Engineer: The site on dTDP-4-dehydrorhamnose 3,5-epimerase, a bacterial enzyme, combines an exposed strand edge, a hydrophobic patch and acidic loops. How does a minibinder cover it without stranding polar groups away from water?

The target sequence is MNTQSKVVFTPLKRIAVDGGDVLHALKASDPEFNGFGEAYFSLIQPNFIKSWRLHKKSTLNLIVPVGAVHFVTTLDGERFEEFMLSDQADYGRLSIEPEVWMAFQGISDRQSVVLNIMDRPHNPEDVECLDLEQMAFDWND

The starting binder is MLTAEERELKYQSIWRRVMRRMIREGRPASGVRFIREQLGPDRIEIVIEANDAESYDAVMAPFDALLQ

Here is the predicted structure of the unmutated complex.
């Protein structure tokens, strides 16, 4: 039985090109691709924290093409993993399987952009939410 | 002596400072993550991981310097 993490970071290529770099995102051949349902951008202001969300059925593929974002994930509210993705250092894709709680904070001094590529269309009934204080996680520096 | 919670907050704060600095400086890294797990009422485990040794060393050198 495979007991590997339900959250996987994949480093992505940033290709230097005159006039602006090409930032890779997701290919149909990637192991984290389970078909396409929907893609959208989430914008986040500096220091703002978007509260805990869990998708019951959707796999998320998250990329930060602009700015920097602090992602926090947990299955059970007892074990937390923290990732800091940006358009510069640690550029990559964070893949989150269903049934994983996730929250994130903008940590750039400007607005950050999160691209979410999902394998299912957005469905409000697929999403559970918790307020920040409902997890024992300290967001203060 | 620091409690487990106080030690966790100290390590977490240092890690966040190091990572924010690396991001501002555009320093290469791959898959660096901070893991915190509550194992009992007074027992917290902290792990820092990276996808490769170069990325791990890049974080841990400044981390250790700030830890005292």
């Amino acid at each position: 039985m495979n007991t590997q993490s339900k959250v996987v970071f994949t480093p992505l290529k940033r290709i230097a090109v005159d006039g602006g770099d090409v930032l890779h995102a997701l290919k149909a051949s990637d192991p984290e691709f389970n078909g396409f349902g929907e893609a959208y951008f989430s914008l986040i202001q500096p220091n703002f924290i978007k509260s805990w969300r869990l998708h019951k059925k959707s796999t998320l593929n998250l990329i930060v093409p602009v700015g920097a974002v602090h992602f926090v994930t947990t299955l059970d509210g007892e074990r937390f993993e923290e990732f800091m993705l940006s358009d510069q250092a640690d550029y990559g894709r964070l893949s989150i399987e269903p049934e994983v709680w996730m929250a994130f904070q903008g940590i750039s001094d400007r607005q950050s952009v999160v691209l979410n590529i999902m394998d299912r269309p957005h469905n409000p009934e697929d999403v559970e939410c918790l307020d920040l204080e409902q997890m024992a996680f300290d967001w203060n520096d | 002596m620091l409690t487990a919670e106080e030690r966790e907050l100290k390590y977490q704060s240092i890690w966040r400072r190091v990572m924010r600095r690396m991001i501002r400086e555009g320093r290469p890294a791959s898959g660096v993550r901070f893991i915190r797990e509550q194992l009992g009422p007074d027992r917290i485990e902290i792990v820092i991981e990276a996808n490769d040794a170069e990325s791990y060393d890049a974080v841990m050198a400044p981390f250790d310097a700030l830890l005292q």

Analyst: The binder pairs its first strand with the target's backbone along E78, F80 and E82, while its first helix covers target M84 and reaches toward D138 and D141. The loop between them passes target D90. All structures and binding effects here are computed, and none has been checked by experiment.

Engineer: What does S30N do in that binder loop?

Analyst: Computed binding is essentially unchanged. S30 only grazes target F9, P11 and D90. The larger asparagine rests against P11, but binder V32 loses its backbone hydrogen bond to D90, so gain and loss may cancel. The starting design remains the parent sequence.

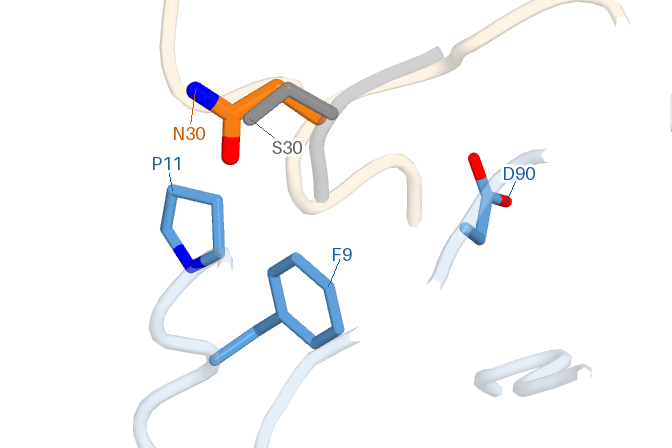
S30N near target F9, P11 and D90, with the old side chain gray, the new one orange and target residues blue. These views use one predicted model apiece and draw its polar contacts as dashes; the text follows the consensus of the predictions, so the two can differ.

Engineer: What about I23Y in the helix with E37H in the strand?

Analyst: Computed binding goes down sharply. In the parent sequence, I23 sits against target A68, M84 and S86, and E37 against target R79. The variant has no reliable placement, so its contacts are unknown. Tyrosine may be too bulky, or the acid may be missed beside R79.

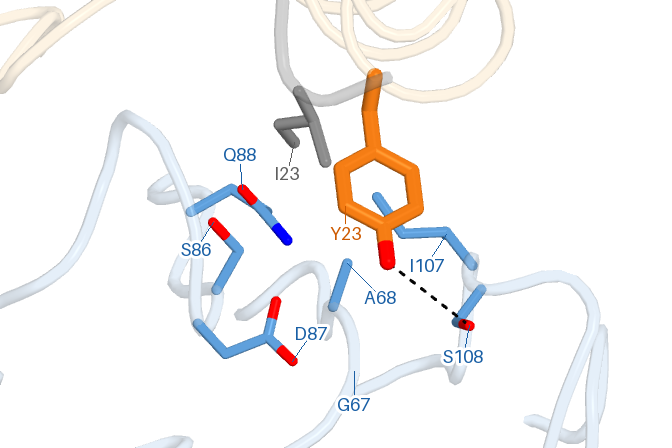
I23Y with target A68, S86, Q88 and I107.

Engineer: And L9R, early in the helix?

Analyst: It is predicted to improve binding. Leucine merely leans on target D138, whereas arginine keeps that contact and adds a salt bridge. A long, positive side chain plausibly suits this acidic loop better than a hydrocarbon. L9R joins the parent sequence.

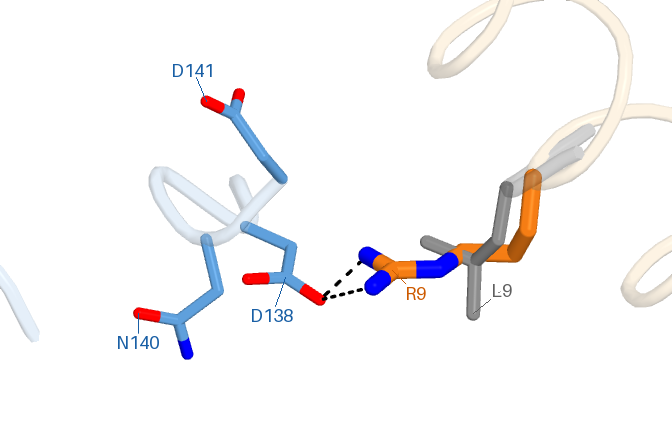
L9R with target D138, N140 and D141.

Engineer: Suppose S30N is paired with R36K in the strand.

Analyst: The predicted effect is positive. Binder K36 keeps the backbone pairing with target F80 and now lies against that residue too. N30 contacts target P11 and hydrogen-bonds through its backbone to D90, although the V32 bond to D90 and a salt bridge from binder E37 to target R79 are lost. Since S30N alone was neutral, lysine or the combination probably accounts for the gain. Both are carried forward.

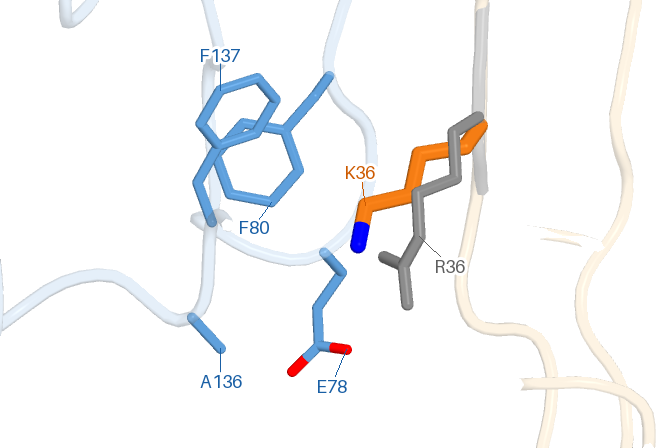
R36K with target E78, F80 and F137.

Engineer: How do Q12R in the helix and F34L in the strand fare?

Analyst: Computed binding goes down. Binder residue 12 trades its hydrogen bond to target E82 for a salt bridge and backbone contact at D138, and binder R16 gains a bond to the target's W139 backbone. L34 still pairs with and touches E82, but K36 loses its packing against target F80. Either substitution could be responsible, and the added salt bridge is not enough to make the pair favorable.

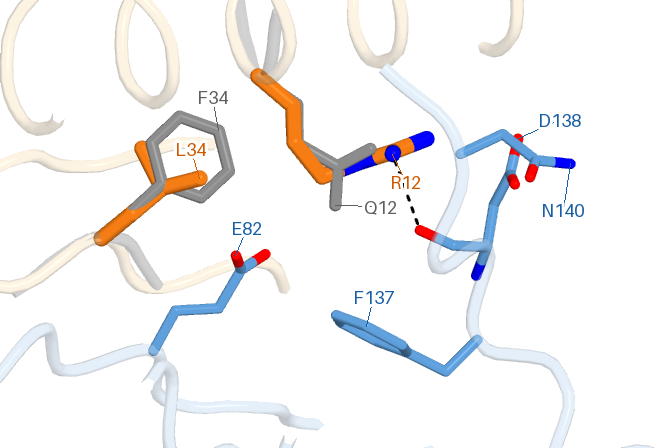
Q12R and F34L with target E82, F137, D138 and N140.

Engineer: What happens with R9M and R16K, both in the helix?

Analyst: Together they are predicted to impair binding. Methionine gives up R9's salt bridge to target D138 and its hydrogen bond to the N140 backbone. K16 keeps target M84 and D141 but loses H70, the E82 salt bridge and the bonds to the D138 and N140 backbone. Arginine's broad guanidinium group can reach several acceptors at once, which lysine probably cannot match here. New contacts from binder R20 to target I107 and from K36 to target F137 do not compensate.

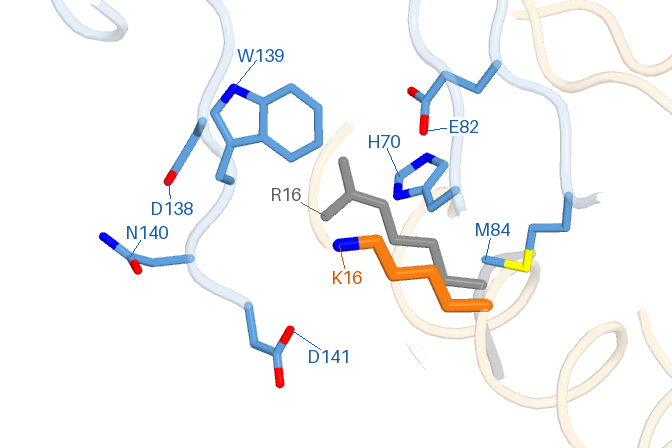
R16K with target H70, E82, M84, D138, N140 and D141.

Engineer: And R16K with the loop substitution N51L?

Analyst: The predicted effect is strongly negative, and the complex cannot be modelled with confidence. Besides replacing R16, this removes the amide by which binder N51 hydrogen-bonds to the backbone of target F9. Leucine cannot supply that bond, though its share of the loss is unknown.

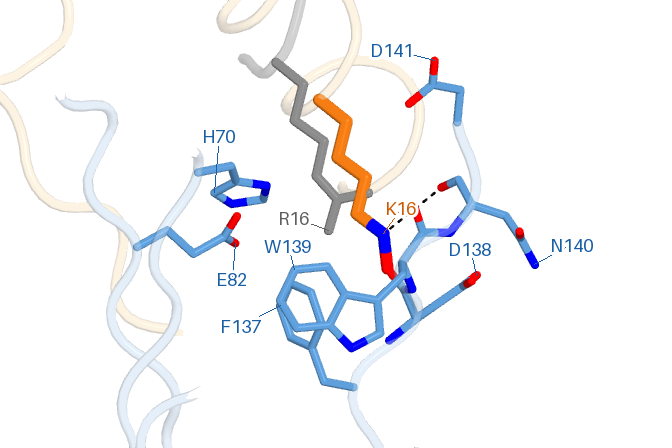
R16K with target H70, E82, D138, N140 and D141.

Engineer: What comes of combining R9G with F34L?

Analyst: Computed binding falls steeply. Glycine has no lasting contact where R9 held target D138 and N140, and it may also loosen the helix. L34 retains its contacts with target E82, but binder K36 again loses its packing on target F80. That loss appears in both F34L variants, hinting that the ring helps organize its surroundings.

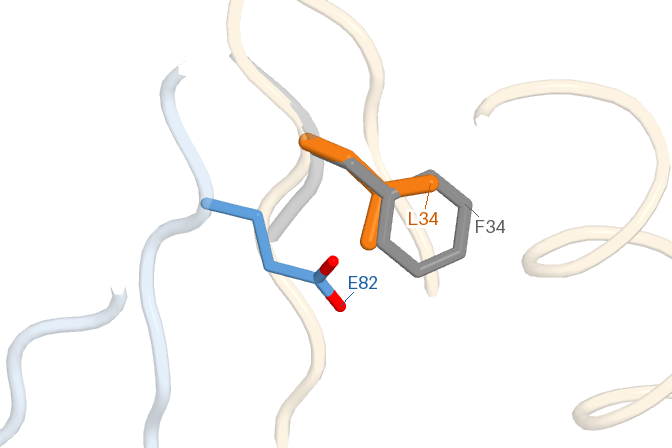
F34L beside target E82.

Engineer: How about A29I in the loop with F34M?

Analyst: This pair is predicted to impair binding severely. Binder A29 only brushes target D90, whereas isoleucine presses against it and forms a backbone hydrogen bond. M34 preserves the contacts with target E82, and binder I23 gains target A89. These contacts do not explain the decline.

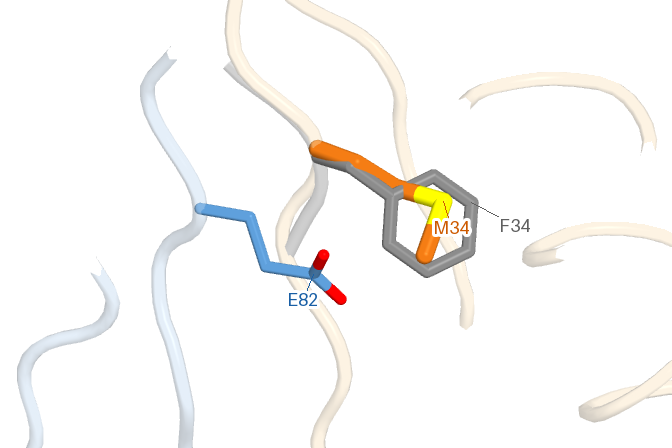
F34M beside target E82.

Engineer: What is the result of R9Q with A29G?

Analyst: Computed binding drops a long way, with no dependable arrangement of the complex. Glutamine lacks the charge that R9 offers target D138. A29 has little target contact to lose, but glycine could make the binder loop too flexible. The two effects cannot be separated.

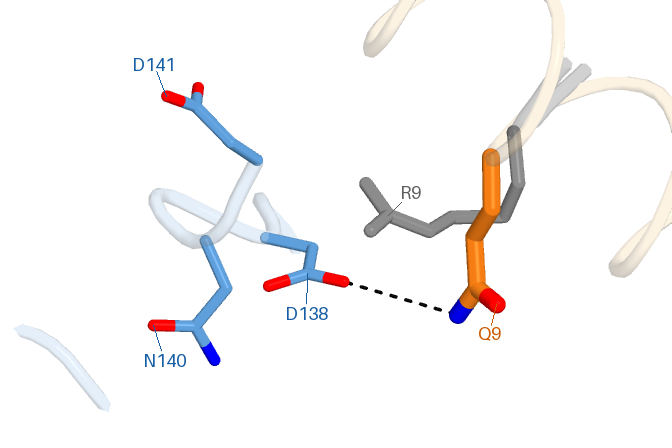
R9Q with target D138, N140 and D141.

Engineer: And A29T with I35L in the strand?

Analyst: The predicted effect is heavily negative. In the parent sequence, I35 lies across target R79 and E81, while A29 skims D90. The variant's placement is uncertain. Leucine lacks the beta branching that favors strands, and threonine could disturb the loop, but both are conjectures.

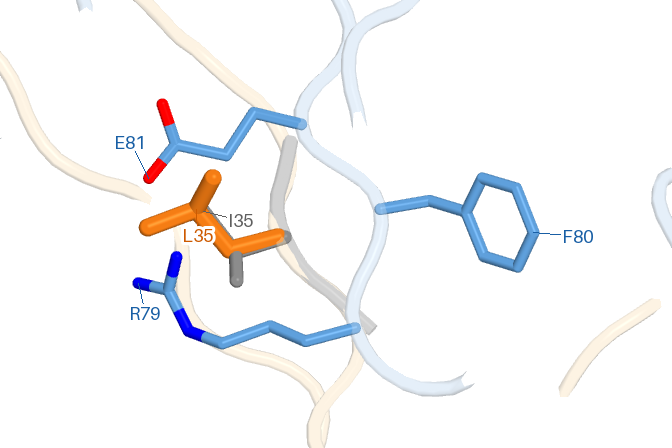
I35L with target R79, F80 and E81, overlaid on the parent sequence's pose.

Engineer: What do G31Y in the loop and E37A do?

Analyst: Computed binding goes down greatly, and no trustworthy pose emerges. Binder G31 normally hydrogen-bonds through its backbone to target D90, a close approach that may leave no room for a ring. Alanine also removes the acid beside target R79, so either substitution could matter.

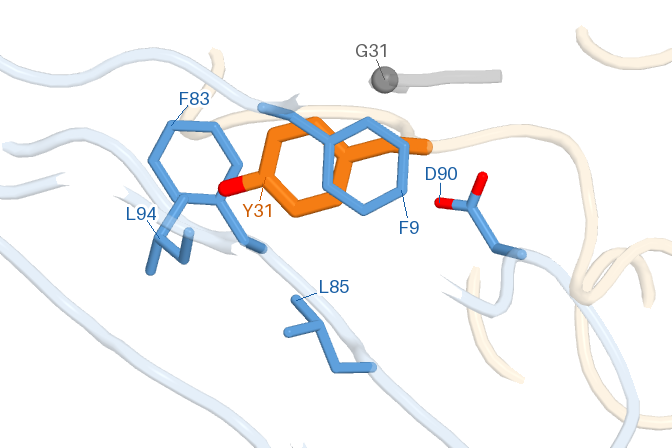
G31Y with target F9, F83, L85 and D90, overlaid on the parent sequence's pose.

Engineer: What about I23V with N30D?

Analyst: They are predicted to weaken binding considerably. Binder I23 fits against target M84 and S86, while the shorter valine only grazes A68, S86 and Q88. D30 keeps target P11 but loses the backbone bond to D90 and puts a negative charge near that acid. Looser packing and repulsion are both plausible causes, despite added contacts from binder Q12, R20 and E37 to target E82, M84 and R79, respectively.

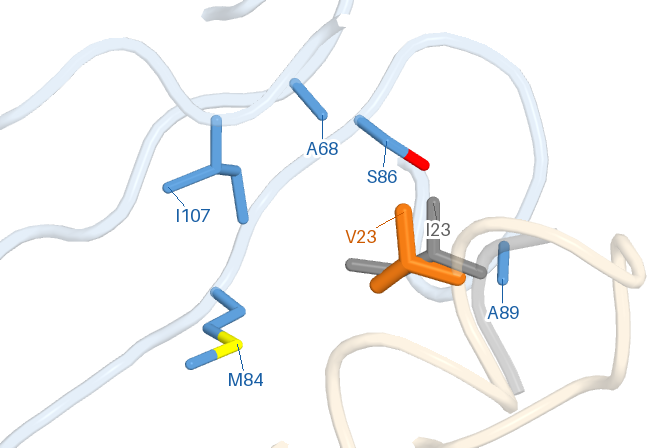
I23V with target A68, M84, S86 and I107.

Engineer: How does P28Y in the loop do by itself?

Analyst: Its predicted effect is large and negative, with the binding arrangement unresolved. Binder P28 makes only glancing contact with target A89 and D90, so its value may lie in fixing the loop's shape. Tyrosine removes that restraint and adds bulk.

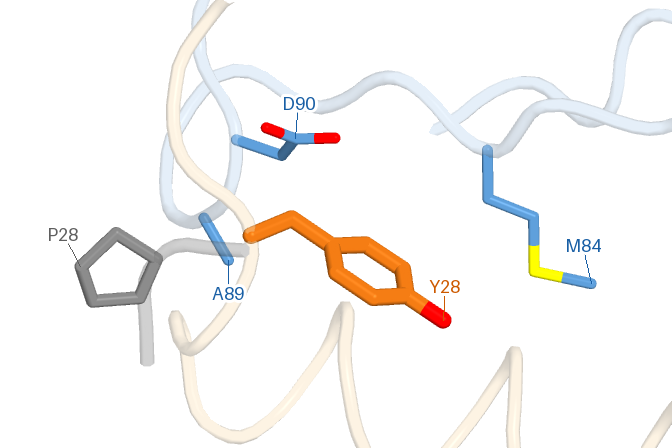
P28Y with target M84, A89 and D90, overlaid on the parent sequence's pose.

Engineer: And E8Y in the helix with E37D?

Analyst: Computed binding goes up. Binder E8 had no persistent target contact, and tyrosine lightly touches target F137 while removing a negative charge from a helix facing acidic residues. The shorter D37 stays against target R79 and forms a salt bridge with it. Binder R16 gains a bond to the target's W139 backbone, and Q38 settles against target E78, though R20 loses its D141 salt bridge and K36 its F80 packing. Neither substitution can claim the credit alone, and both enter the parent sequence.

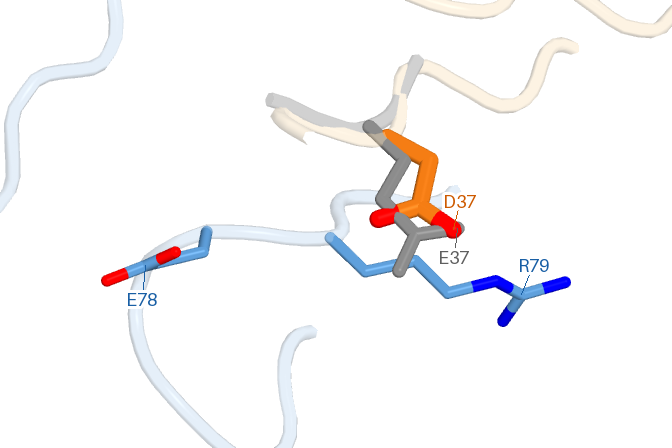
E37D with target E78 and R79.

Engineer: What if S13G in the helix accompanies D37E?

Analyst: The predicted effect is neutral, so the parent sequence stays. Glycine gives up serine's faint contact with target D141. E37 still lies against target R79 but loses the salt bridge, and binder Q38 loses its packing on target E78. This cautions against crediting that salt bridge for the preceding gain.

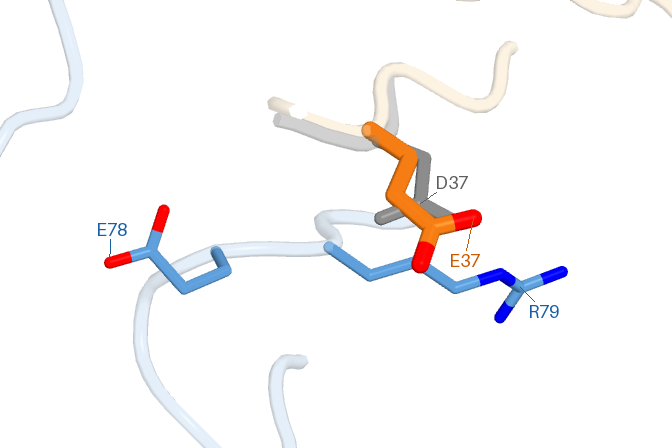
D37E with target E78 and R79.

Engineer: What about N30R with Q38N in the strand?

Analyst: Computed binding holds about level, and neither is kept. Binder R30 still contacts target P11 but loses the backbone bond to D90. N38 preserves the pairing and packing with target E78 and adds a hydrogen bond to it. The changes may offset each other, or both may be minor.

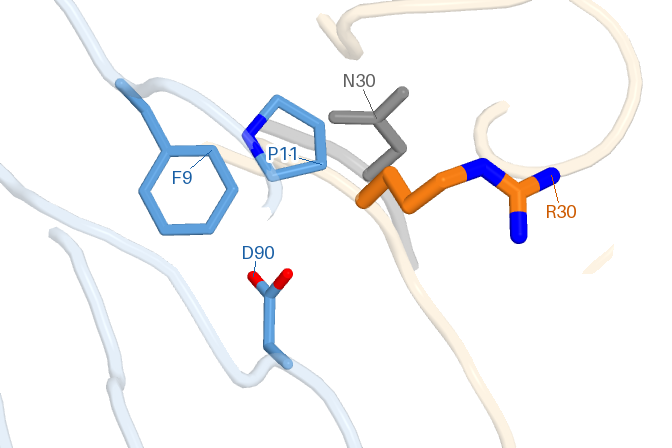
N30R with target F9, P11 and D90.

Engineer: Which design comes out best overall?

Analyst: The one carrying E8Y, L9R, S30N, R36K and E37D. Its predicted binding is far better than the starting design's, and its interface is modelled confidently.

Its sequence is MLTAEERYRKYQSIWRRVMRRMIREGRPANGVRFIKDQLGPDRIEIVIEANDAESYDAVMAPFDALLQ

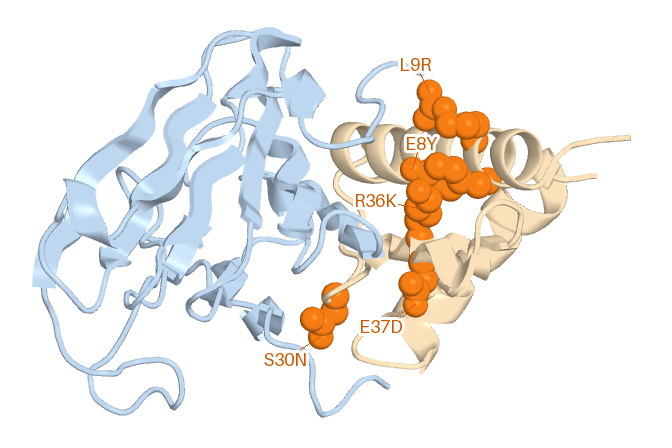
The final complex, with the target pale blue, the binder pale orange and side chains that differ from the start as orange spheres.

Engineer: So what does this target want from a binder?

Analyst: The predictions favor a strand whose backbone, at binder positions 34, 36 and 38, pairs with target E82, F80 and E78. Along it they favor phenylalanine at 34, isoleucine at 35, lysine at 36 and either acid at 37, beside target R79. On the helix, they favor arginines at 9 and 16 for the acidic loop from target D138 to D141, with Q12 bonding to E82 and hydrophobic W15, M19 and I23 covering target M84. The best design also anchors binder R33 at target S5, V7 and E81, and N51 at the target's F9 backbone.

The models argue for keeping binder P28, A29 and G31 in the loop near target D90. They disfavor variants with an acid at 30, a larger or smaller residue at 23, lysine at 16 or no positive charge at 9. Most of these preferences come from paired substitutions and remain tentative, while the predicted benefit of L9R and cost of P28Y each rest on a single substitution.